# Fitting a nanobody to a greasy strip with charged edges

What does a protein surface ask of a binder when oily and charged residues sit side by side? The target here is a DUF3592 domain-containing protein from Chitinophagaceae, and the binder is a nanobody, a single antibody domain that makes contact mostly through three loops, CDR1 to CDR3. The complexes below are computer models, and whether each change helps, harms or leaves binding alone is likewise a computed judgement, not a laboratory measurement.

Target sequence: MQDKAINKYIKYILFGGILLGITYMFFTGRIMSEKLKEKGVYKLGIISDIRNGKNGALHTCNYIYHGESFTTKFTAAGLGLQKGNLIFINFLPSDPKVCNPLYEIKVPPCLTIESSPEEGWKKLPPDTCR

Starting nanobody sequence: EVQLVESGGGLVQAGESLRLSCAASGSIFKLAATGWYRQPPGKQREGVAAIIGDDIIEYAESVKGRFAISKANAKNTVYLQMNSLRPEDTAVYYCKVDQGYDDYWGQGTQVTVSS

In silico complex, binder last:
């Protein structure tokens, strides 16, 4: 009788802990996403290396800001990217290592690396290629 | 494994030029990020110029118009042409190559600009 009640409370405690953890991760993820949207800039990065693996390919992407270079990595499958292709990178000018590689957003084909302003775009440029 | 050796540093007077070289002992990926950093006396290391591939180039604001980074892929060498040098350019200059798996640093070369 009390063993069933105790087991039920243990389940509630574990479930509550899982919910709190999920809520915390969601809230912190939203804060970072909002910080990047509010204070971040966008530049083009270049894919410098791709290494195939079981769970997709590890892509290495390089970008530069104010005389300093930065690298970010991501694993994805089915993107069709090759070395030398461009992706958008969203990063904080105050700390460019804080970034989000936007590899699922199509870079308009008319854009070149020179299309990125030195300070970056505040919003993604529209696809107005002809 | 890549080893980097900087050369071309020295003592010069303000207004003079120096050319730094960074020779790599192994192959540098065509699209590697390469660049120059400097550490002024008593200060933290700071970026000076970066190049990705052959023509993706940015400079620190303090050196724009005076410094030029370039690469000679056939020689596995990165250069920094430093013109119109000022006493505040005095620092140990480091070459860096970032190939995405590993980054590599040279041992540094001293540049001293006297007034």
């Amino acid at each position: 009788m009390q063993d069933k009640a105790i087991n039920k409370y243990i389940k509630y405690i574990l479930f509550g802990g899982i919910l709190l953890g999920i809520t915390y991760m969601f809230f912190t993820g939203r804060i970072m996403s909002e910080k990047l949207k509010e204070k971040g800039v966008y530049k083009l990065g270049i894919i410098s290396d791709i290494r195939n693996g079981k769970n997709g390919a590890l892509h290495t992407c390089n970008y530069i800001y104010h005389g300093e270079s930065f690298t970010t990595k991501f694993t994805a499958a089915g993107l069709g990217l090759q070395k030398g292709n461009l992706i958008f990178i969203n990063f904080l000018p105050s700390d460019p290592k804080v970034c989000n590689p936007l590899y699922e957003i199509k870079v308009p084909p008319c854009l070149t690396i020179e299309s990125s302003p030195e300070e970056g775009w505040k919003k993604l440029p529209p696809d107005t290629c002809r | 494994e890549v080893q980097l050796v900087e050369s071309g540093g020295g003592l010069v007077q303000a207004g003079e030029s120096l050319r730094l070289s960074c020779a790599a002992s192994g192959s540098i990926f065509k699209l590697a990020a390469t660049g120059w950093y400097r550490q002024p006396p008593g200060k933290q290391r700071e970026g000076v110029a970066a190049i990705i591939g052959d023509d993706i180039i940015e400079y620190a604001e303090s050196v724009k118009g005076r410094f030029a980074i370039s690469k000679a892929n056939a020689k596995n060498t990165v250069y920094l042409q430093m013109n119109s040098l000022r006493p505040e350019d005095t620092a140990v200059y480091y070459c860096k190559v970032d190939q995405g798996y590993d980054d590599y640093w040279g041992q540094g070369t001293q540049v001293t600009v006297s007034s």

Residues are numbered sequentially along each chain. On the target, Ile46, Ile64 and Ile113 offer an oily surface that rewards nonpolar side chains. Around it lie polar Asn62, Ser69 and Thr71, positive Lys43 and Lys83, and negative Glu68, Glu114 and Glu118. A binder must cover the oily part without stranding or mismatching the charges. In the starting model, the nanobody's Ile52 covers Ile46 and Ile64, Ile56 reaches Ile113, and Glu58 pairs with Lys43. Asp55, however, sits near Glu114, negative beside negative.

## Ile57 to Thr

What happens when Ile57, in the nanobody's CDR2 at the rim of the interface, becomes threonine? The substitution is predicted to strengthen binding, so the working design now carries Thr57. Both side chains only graze the target's Ile64, so direct contact does not explain the gain. Elsewhere, Tyr37 gains a hydrogen bond to the backbone of Ser69, while Asp98 loses one to Thr71. Perhaps a polar side chain simply suits this exposed edge better.

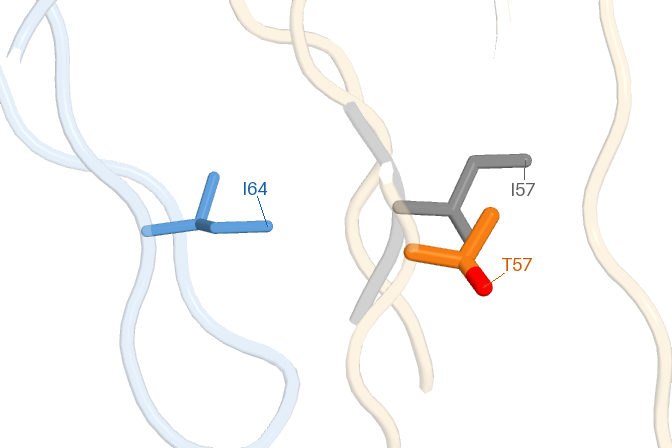
Ile57 to Thr in close-up, with the old side chain in gray, the new one in orange and the target's Ile64 in blue. Throughout, dashed lines are the polar contacts of just the one model drawn; a bond that most other predictions lack is treated as absent in the text.

## Leu31 to Thr, Ala33 to Asn, Ile52 to Tyr and Gly100 to Ser

Can all three loops change at once, with Leu31 and Ala33 in CDR1, Ile52 in CDR2 and Gly100 in CDR3 replaced together? The combination is expected to reduce affinity greatly, and the working design stays as it was. Before the change, Leu31 covers Ile46, Lys83 and Gly84, Ala33 rests on Asn62, and Ile52 fills the oily patch. The modelling finds no trustworthy placement for the variant, so its new contacts cannot be read, nor the blame assigned to any one substitution.

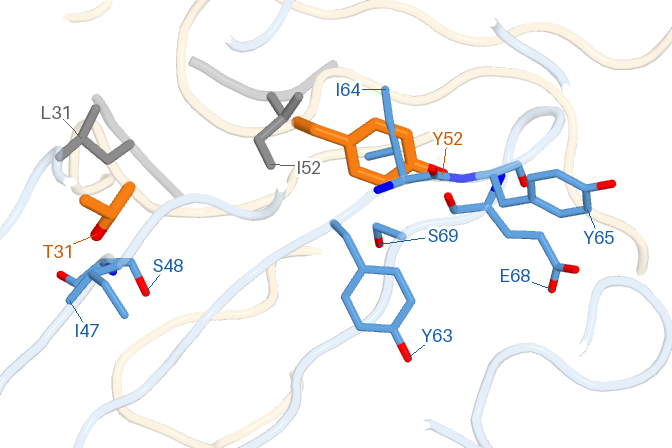
Ile52 to Tyr and Leu31 to Thr, laid onto the earlier design's pose, near target residues including Ser48, Tyr63, Ile64 and Ser69.

## Ile52 to Leu

Does it matter which oily side chain sits at position 52, in the middle of CDR2? Leucine here is predicted to strengthen binding, and Leu52 joins the working design. Isoleucine already touches Ile46, Asn62, Tyr63 and Ile64; leucine keeps all four and adds Ile113. The two side chains are equally oily but differently branched, so the likely benefit is a better fit to the same patch.

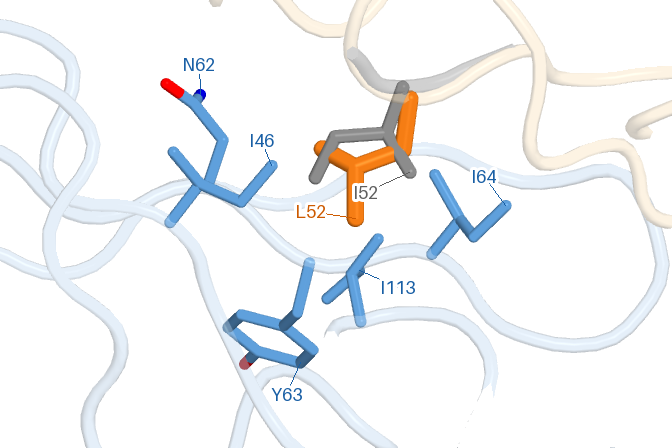
Ile52 to Leu in close-up, with the target's Ile46, Asn62, Tyr63, Ile64 and Ile113.

## Ala33 to Val

Is there room for a larger side chain at Ala33, the CDR1 residue resting against Asn62? Valine is predicted to weaken binding, so alanine stays. The new side chain keeps Asn62 and adds Ser69, and Tyr101 even gains hydrogen bonds to the backbone of Arg51 and Leu58. Yet Ala50 loses its contact with Glu68, and Leu52 loses Tyr63. The added bulk may disturb its neighbors more than it helps locally.

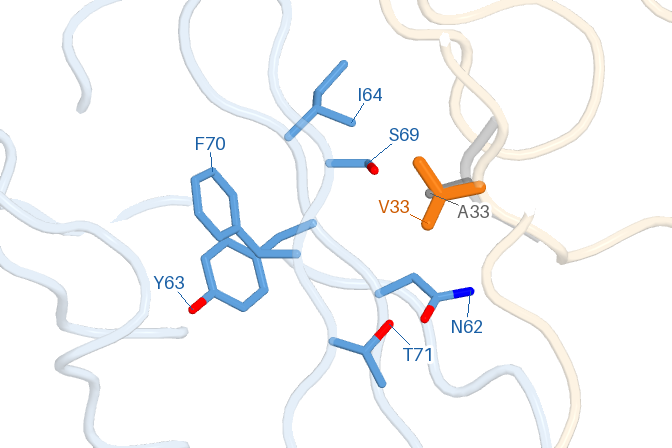
Ala33 to Val in close-up, with target residues including Asn62, Ser69 and Thr71.

## Asp55 to Ser

Would removing the negative charge of Asp55, the CDR2 residue close to Glu114, pay off? On its own, serine is expected to leave affinity about the same, and the working design keeps Asp55. The local picture does improve: a clash of like charges gives way to a hydrogen bond with Glu114. Those contacts do not explain why the prediction barely moves.

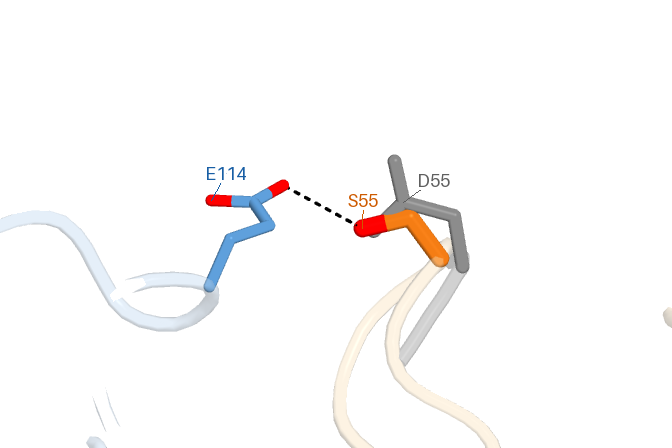
Asp55 to Ser in close-up, with the target's Glu114.

## Phe29 to Ser, Asp55 to Ser, Ile56 to Ala and Glu58 to Asp

What if serine at 55 arrives with three companions: Phe29 to Ser in CDR1, and Ile56 to Ala and Glu58 to Asp in CDR2? Together they are predicted to strengthen binding, and all four enter the working design. Phe29 only brushes Ser48, and Ser29 has no steady contact. Ser55 bonds to and rests on Glu114, while Ala56 still reaches Ile113 and Glu114 despite its smaller size. Asp58 keeps both the salt bridge with Lys43 and the hydrogen bond to the backbone of His66. The set succeeds as a group, and this step cannot divide the credit.

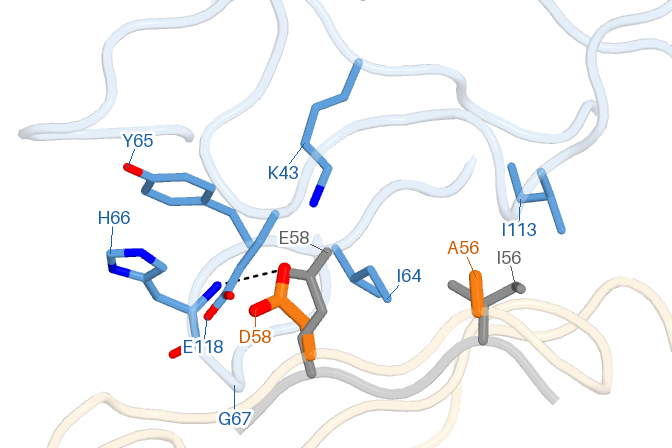
Glu58 to Asp and Ile56 to Ala in close-up, with target residues including Lys43, Ile64, His66 and Ile113.

## Asp58 to His

Does Asp58, the CDR2 partner of Lys43, need its negative charge? Histidine is expected to reduce affinity greatly, and the working design keeps aspartate. The salt bridge with Lys43 shrinks to a hydrogen bond, and the bond to the backbone of His66 disappears, although the larger ring does touch Lys43, Ile64 and Glu118. A plausible reason is that histidine, mostly neutral at ordinary pH, balances the lysine poorly.

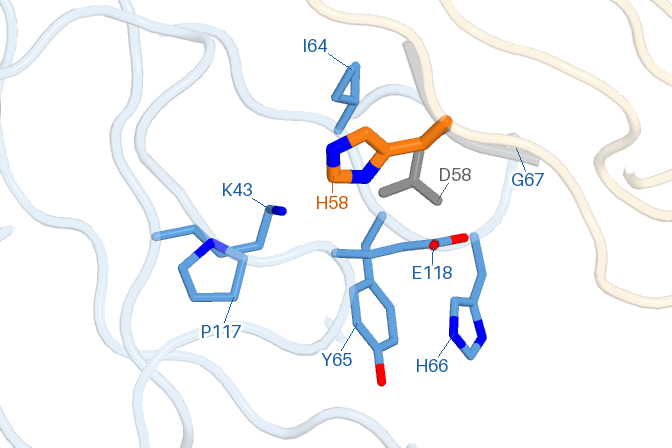
Asp58 to His in close-up, with target residues including Lys43, Ile64, His66 and Glu118.

## Ser55 to Gly

Can the side chain of Ser55, next to Glu114, be removed altogether? Glycine is predicted to weaken binding severely, so serine remains. Ser55 both hydrogen-bonds to Glu114 and rests against it; Gly55 merely skims Glu114 and Ile113. Leu31's backbone also loses its hydrogen bond to Asn62. With no side chain, glycine has little to offer the glutamate, which probably accounts for part of the loss.

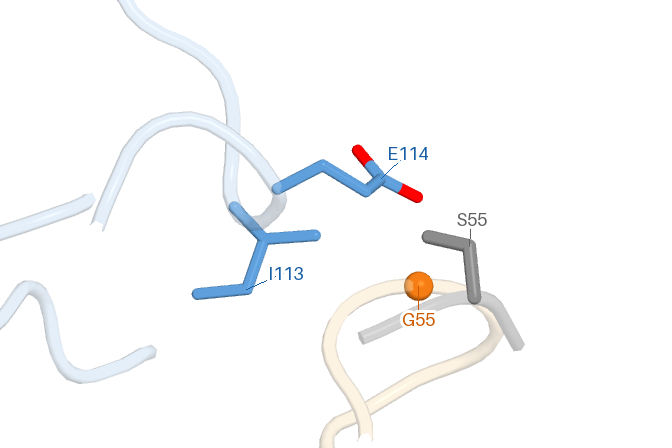
Ser55 to Gly in close-up, with the target's Ile113 and Glu114.

## Ser55 to Asp, Asp58 to Gln, Tyr59 to Trp and Gly100 to Lys

How does the interface take new charges and a larger ring, with Ser55, Asp58 and Tyr59 replaced in CDR2 and Gly100 in CDR3? The combination is expected to reduce affinity greatly, and none of it is kept. In the working design, Ser55 bonds to Glu114, Asp58 pairs with Lys43, and Tyr59 and Gly100 make only light contact. The variant gets no dependable pose. Glutamine's lack of charge and aspartate's return beside Glu114 are both suspects, but neither is tested alone here.

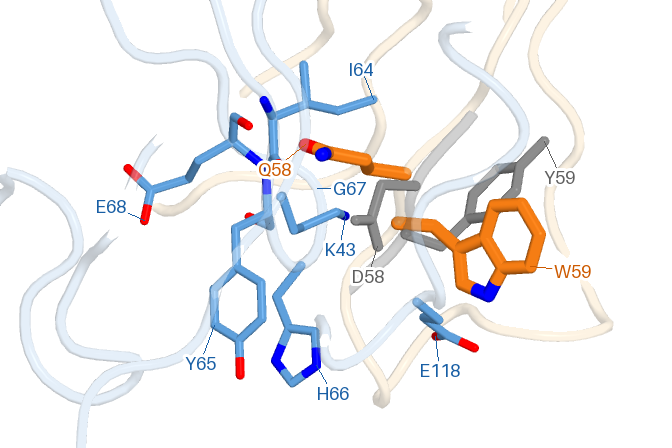
Asp58 to Gln and Tyr59 to Trp, laid onto the earlier design's pose, near target residues including Lys43, His66 and Glu118.

## Asp58 to Glu

If the charge at position 58 stays, does the length of the side chain matter? Glutamate, one carbon longer, is predicted to bind about as well as aspartate, and the working design is unchanged. Both make the salt bridge with Lys43, touch Ile64 and bond to the backbone of His66; glutamate gives up Tyr65 and rests on Glu118. Preserving the negative charge probably matters more than the exact reach.

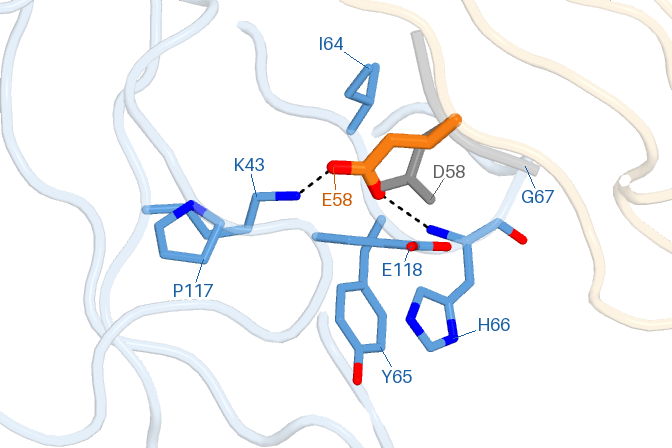
Asp58 to Glu in close-up, with target residues including Lys43, Ile64, His66 and Glu118.

## Ser55 to Arg

Might a positive side chain suit position 55, facing Glu114? Arginine is expected to hold affinity roughly level, so Ser55 stays. The hydrogen bond to Glu114 goes, but arginine still rests against that residue. Asp58 meanwhile loses its bond to the backbone of His66. Opposite charge near Glu114 may offset what is lost.

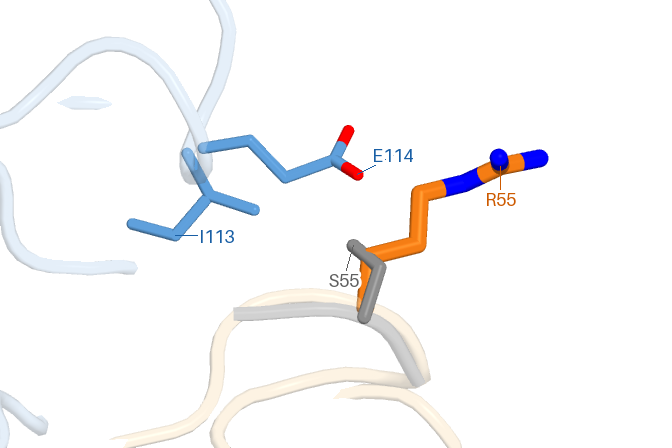
Ser55 to Arg in close-up, with the target's Ile113 and Glu114.

## Leu31 to Met

Can Leu31, the oily CDR1 residue, give way to the more flexible methionine? Predicted binding is essentially unchanged, and leucine is retained. Either side chain covers Ile46, Ser48, Lys83 and Gly84, and the backbone at 31 keeps its hydrogen bond to Asn62. Two nonpolar side chains of similar size appear interchangeable here.

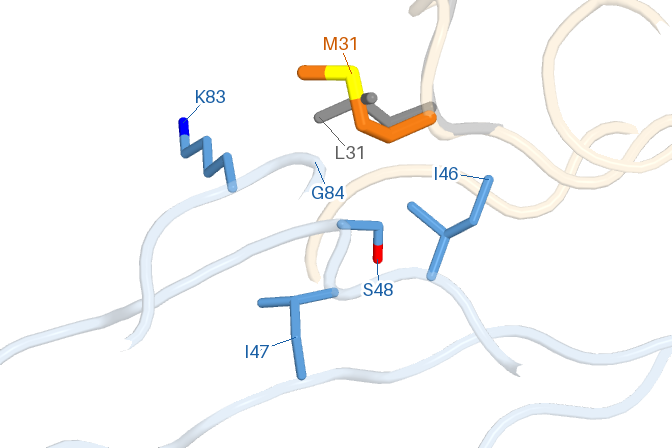
Leu31 to Met in close-up, with target residues including Ile46, Ser48, Lys83 and Gly84.

## Leu31 to Met, Leu52 to Tyr, Gly53 to Tyr and Tyr59 to Ile

What if that methionine comes with three CDR2 changes, putting tyrosine at 52 and 53 and isoleucine at 59? This set is predicted to weaken binding severely, and the working design stands. Leu52 covers Ile46, Asn62, Ile64 and Ile113 beforehand, whereas Gly53 and Tyr59 touch the target only lightly. No reliable placement emerges for the variant. Methionine alone is tolerated, so suspicion falls on the other three, perhaps on the two bulky rings.

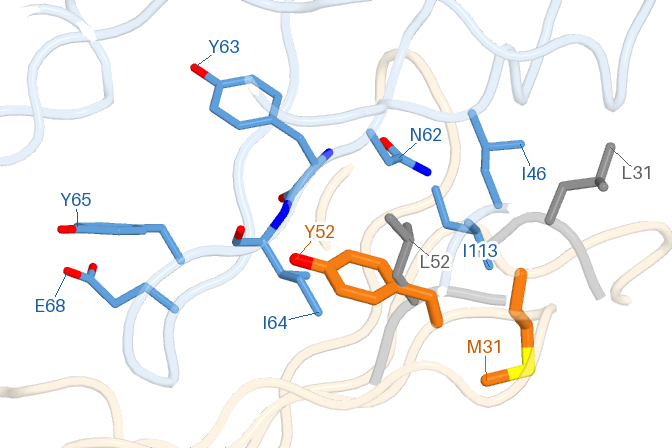
Leu31 to Met and Leu52 to Tyr, laid onto the earlier design's pose, near target residues including Ile46, Asn62, Ile64 and Ile113.

## Leu52 to Thr, Ser55 to Pro, Asp58 to Gly and Asp98 to Glu

How much can be trimmed from CDR2 if Leu52, Ser55 and Asp58 all change, along with Asp98 in CDR3? The combination is expected to reduce affinity greatly, and it is set aside. Thr52 keeps only Ile64 of leucine's four contacts, Pro55 loses the hydrogen bond to Glu114, and Gly58 loses the salt bridge with Lys43. Glu98 still bonds to Ser69 and adds Thr71, but its backbone no longer bonds to Asn62. Lost oily cover and lost charge pairing both fit the result, though their shares cannot be separated.

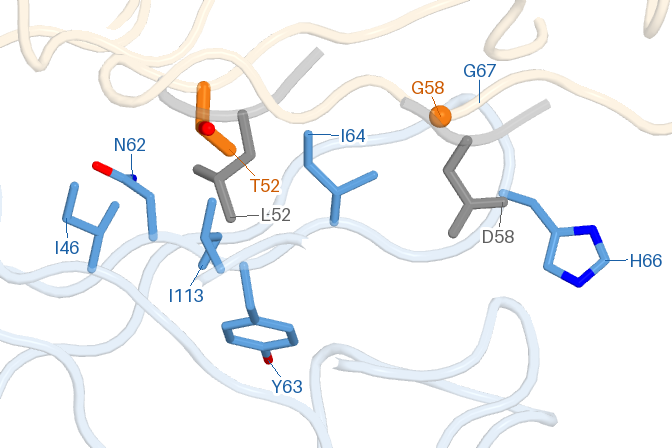
Leu52 to Thr and Asp58 to Gly in close-up, with target residues including Ile46, Ile64, His66 and Ile113.

## Leu52 to Tyr, Ser55 to Thr, Gly100 to Thr and Tyr101 to Leu

Does tyrosine at 52 fare differently beside Ser55 to Thr in CDR2 and Gly100 to Thr and Tyr101 to Leu in CDR3? This group too is predicted to weaken binding severely, leaving the working design intact. Tyr101 normally covers Arg51, Leu58 and Lys73, and Leu52 the oily patch. The variant's pose is too uncertain to interpret, so no single substitution can be held responsible.

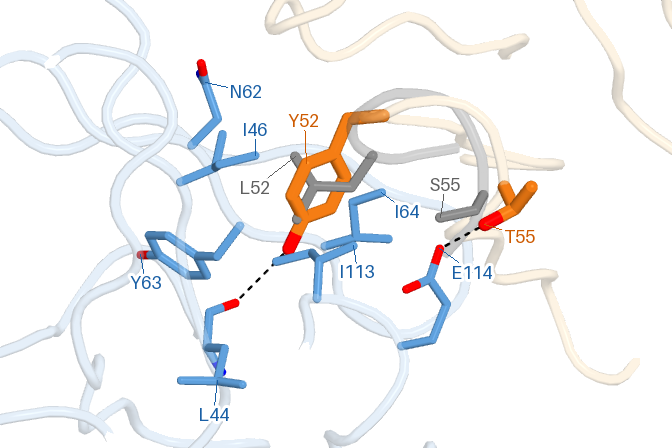
Leu52 to Tyr and Ser55 to Thr in close-up, with target residues including Ile46, Ile64, Ile113 and Glu114.

## Ala33 to Asn, Gly53 to Ser, Gly100 to Leu and Tyr101 to Asn

Can polar side chains replace Ala33 in CDR1, Gly53 in CDR2 and Tyr101 in CDR3 while Gly100 becomes leucine? The set is expected to reduce affinity greatly, and nothing is carried forward. Ala33 rests on Asn62 and Tyr101 on Arg51, Leu58 and Lys73 before the change; Gly53 and Gly100 sit close with little contact. Again the model offers no firm pose. Losing tyrosine's broad ring may contribute, but that remains a guess.

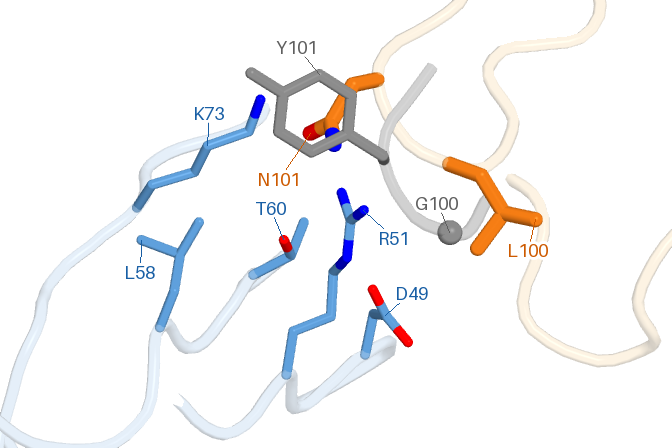
Tyr101 to Asn and Gly100 to Leu in close-up, with target residues including Asp49, Arg51, Leu58 and Lys73.

## Asp98 to Gln

Does Asp98, the CDR3 residue bonded to Ser69, depend on its charge? Glutamine is predicted to leave binding about the same, and aspartate stays. The backbone bond to Asn62 survives, and the longer side chain bonds to Asn62, Ser69 and Thr71 and to the backbone of Phe70. Those extra bonds bring no predicted gain, which the contacts alone do not explain. A neutral polar side chain seems adequate among these polar neighbors.

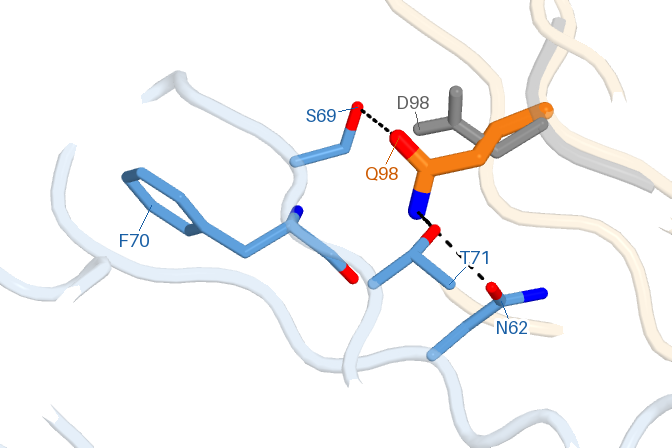
Asp98 to Gln in close-up, with the target's Asn62, Ser69, Phe70 and Thr71.

## The design that emerges

Which design leads overall? It is the one carrying Ser29, Leu52, Ser55, Ala56, Thr57 and Asp58, and it is predicted to bind far more strongly than the starting nanobody.

Final nanobody sequence: EVQLVESGGGLVQAGESLRLSCAASGSISKLAATGWYRQPPGKQREGVAAILGDSATDYAESVKGRFAISKANAKNTVYLQMNSLRPEDTAVYYCKVDQGYDDYWGQGTQVTVSS

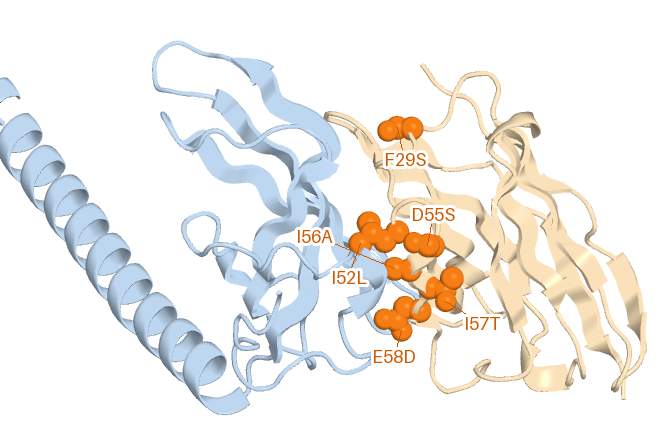
The whole final complex, with the target in pale blue, the binder in pale orange and the side chains that differ from the start as orange spheres.

## What this target wants from a binder

Where should a designer spend effort? The predictions favor an oily side chain at position 52, over Ile46, Ile64 and Ile113, with leucine ahead of isoleucine. Threonine and tyrosine there appear only in failing combinations, so the case against them is suggestive. Position 31 also favors a nonpolar side chain, either leucine or methionine.

Position 58 favors a negative charge facing Lys43. Aspartate and glutamate perform alike, while histidine alone is costly. Position 55 favors a side chain that can rest against Glu114: serine and arginine are equivalent, and glycine is much worse. Aspartate there matches serine in an earlier background, so the like charge is not clearly harmful.

What is best avoided? Added bulk at Ala33 is predicted to hurt. Tyr101 covers Arg51, Leu58 and Lys73 and is prudent to keep, though its replacements are never tested alone. Position 98 accepts aspartate or glutamine. At the rim, threonine at 57 is favored, while the separate effects of Ser29 and Ala56 remain unknown. More contacts do not always mean stronger predicted binding; matching oil to oil and charge to opposite charge is the safer guide.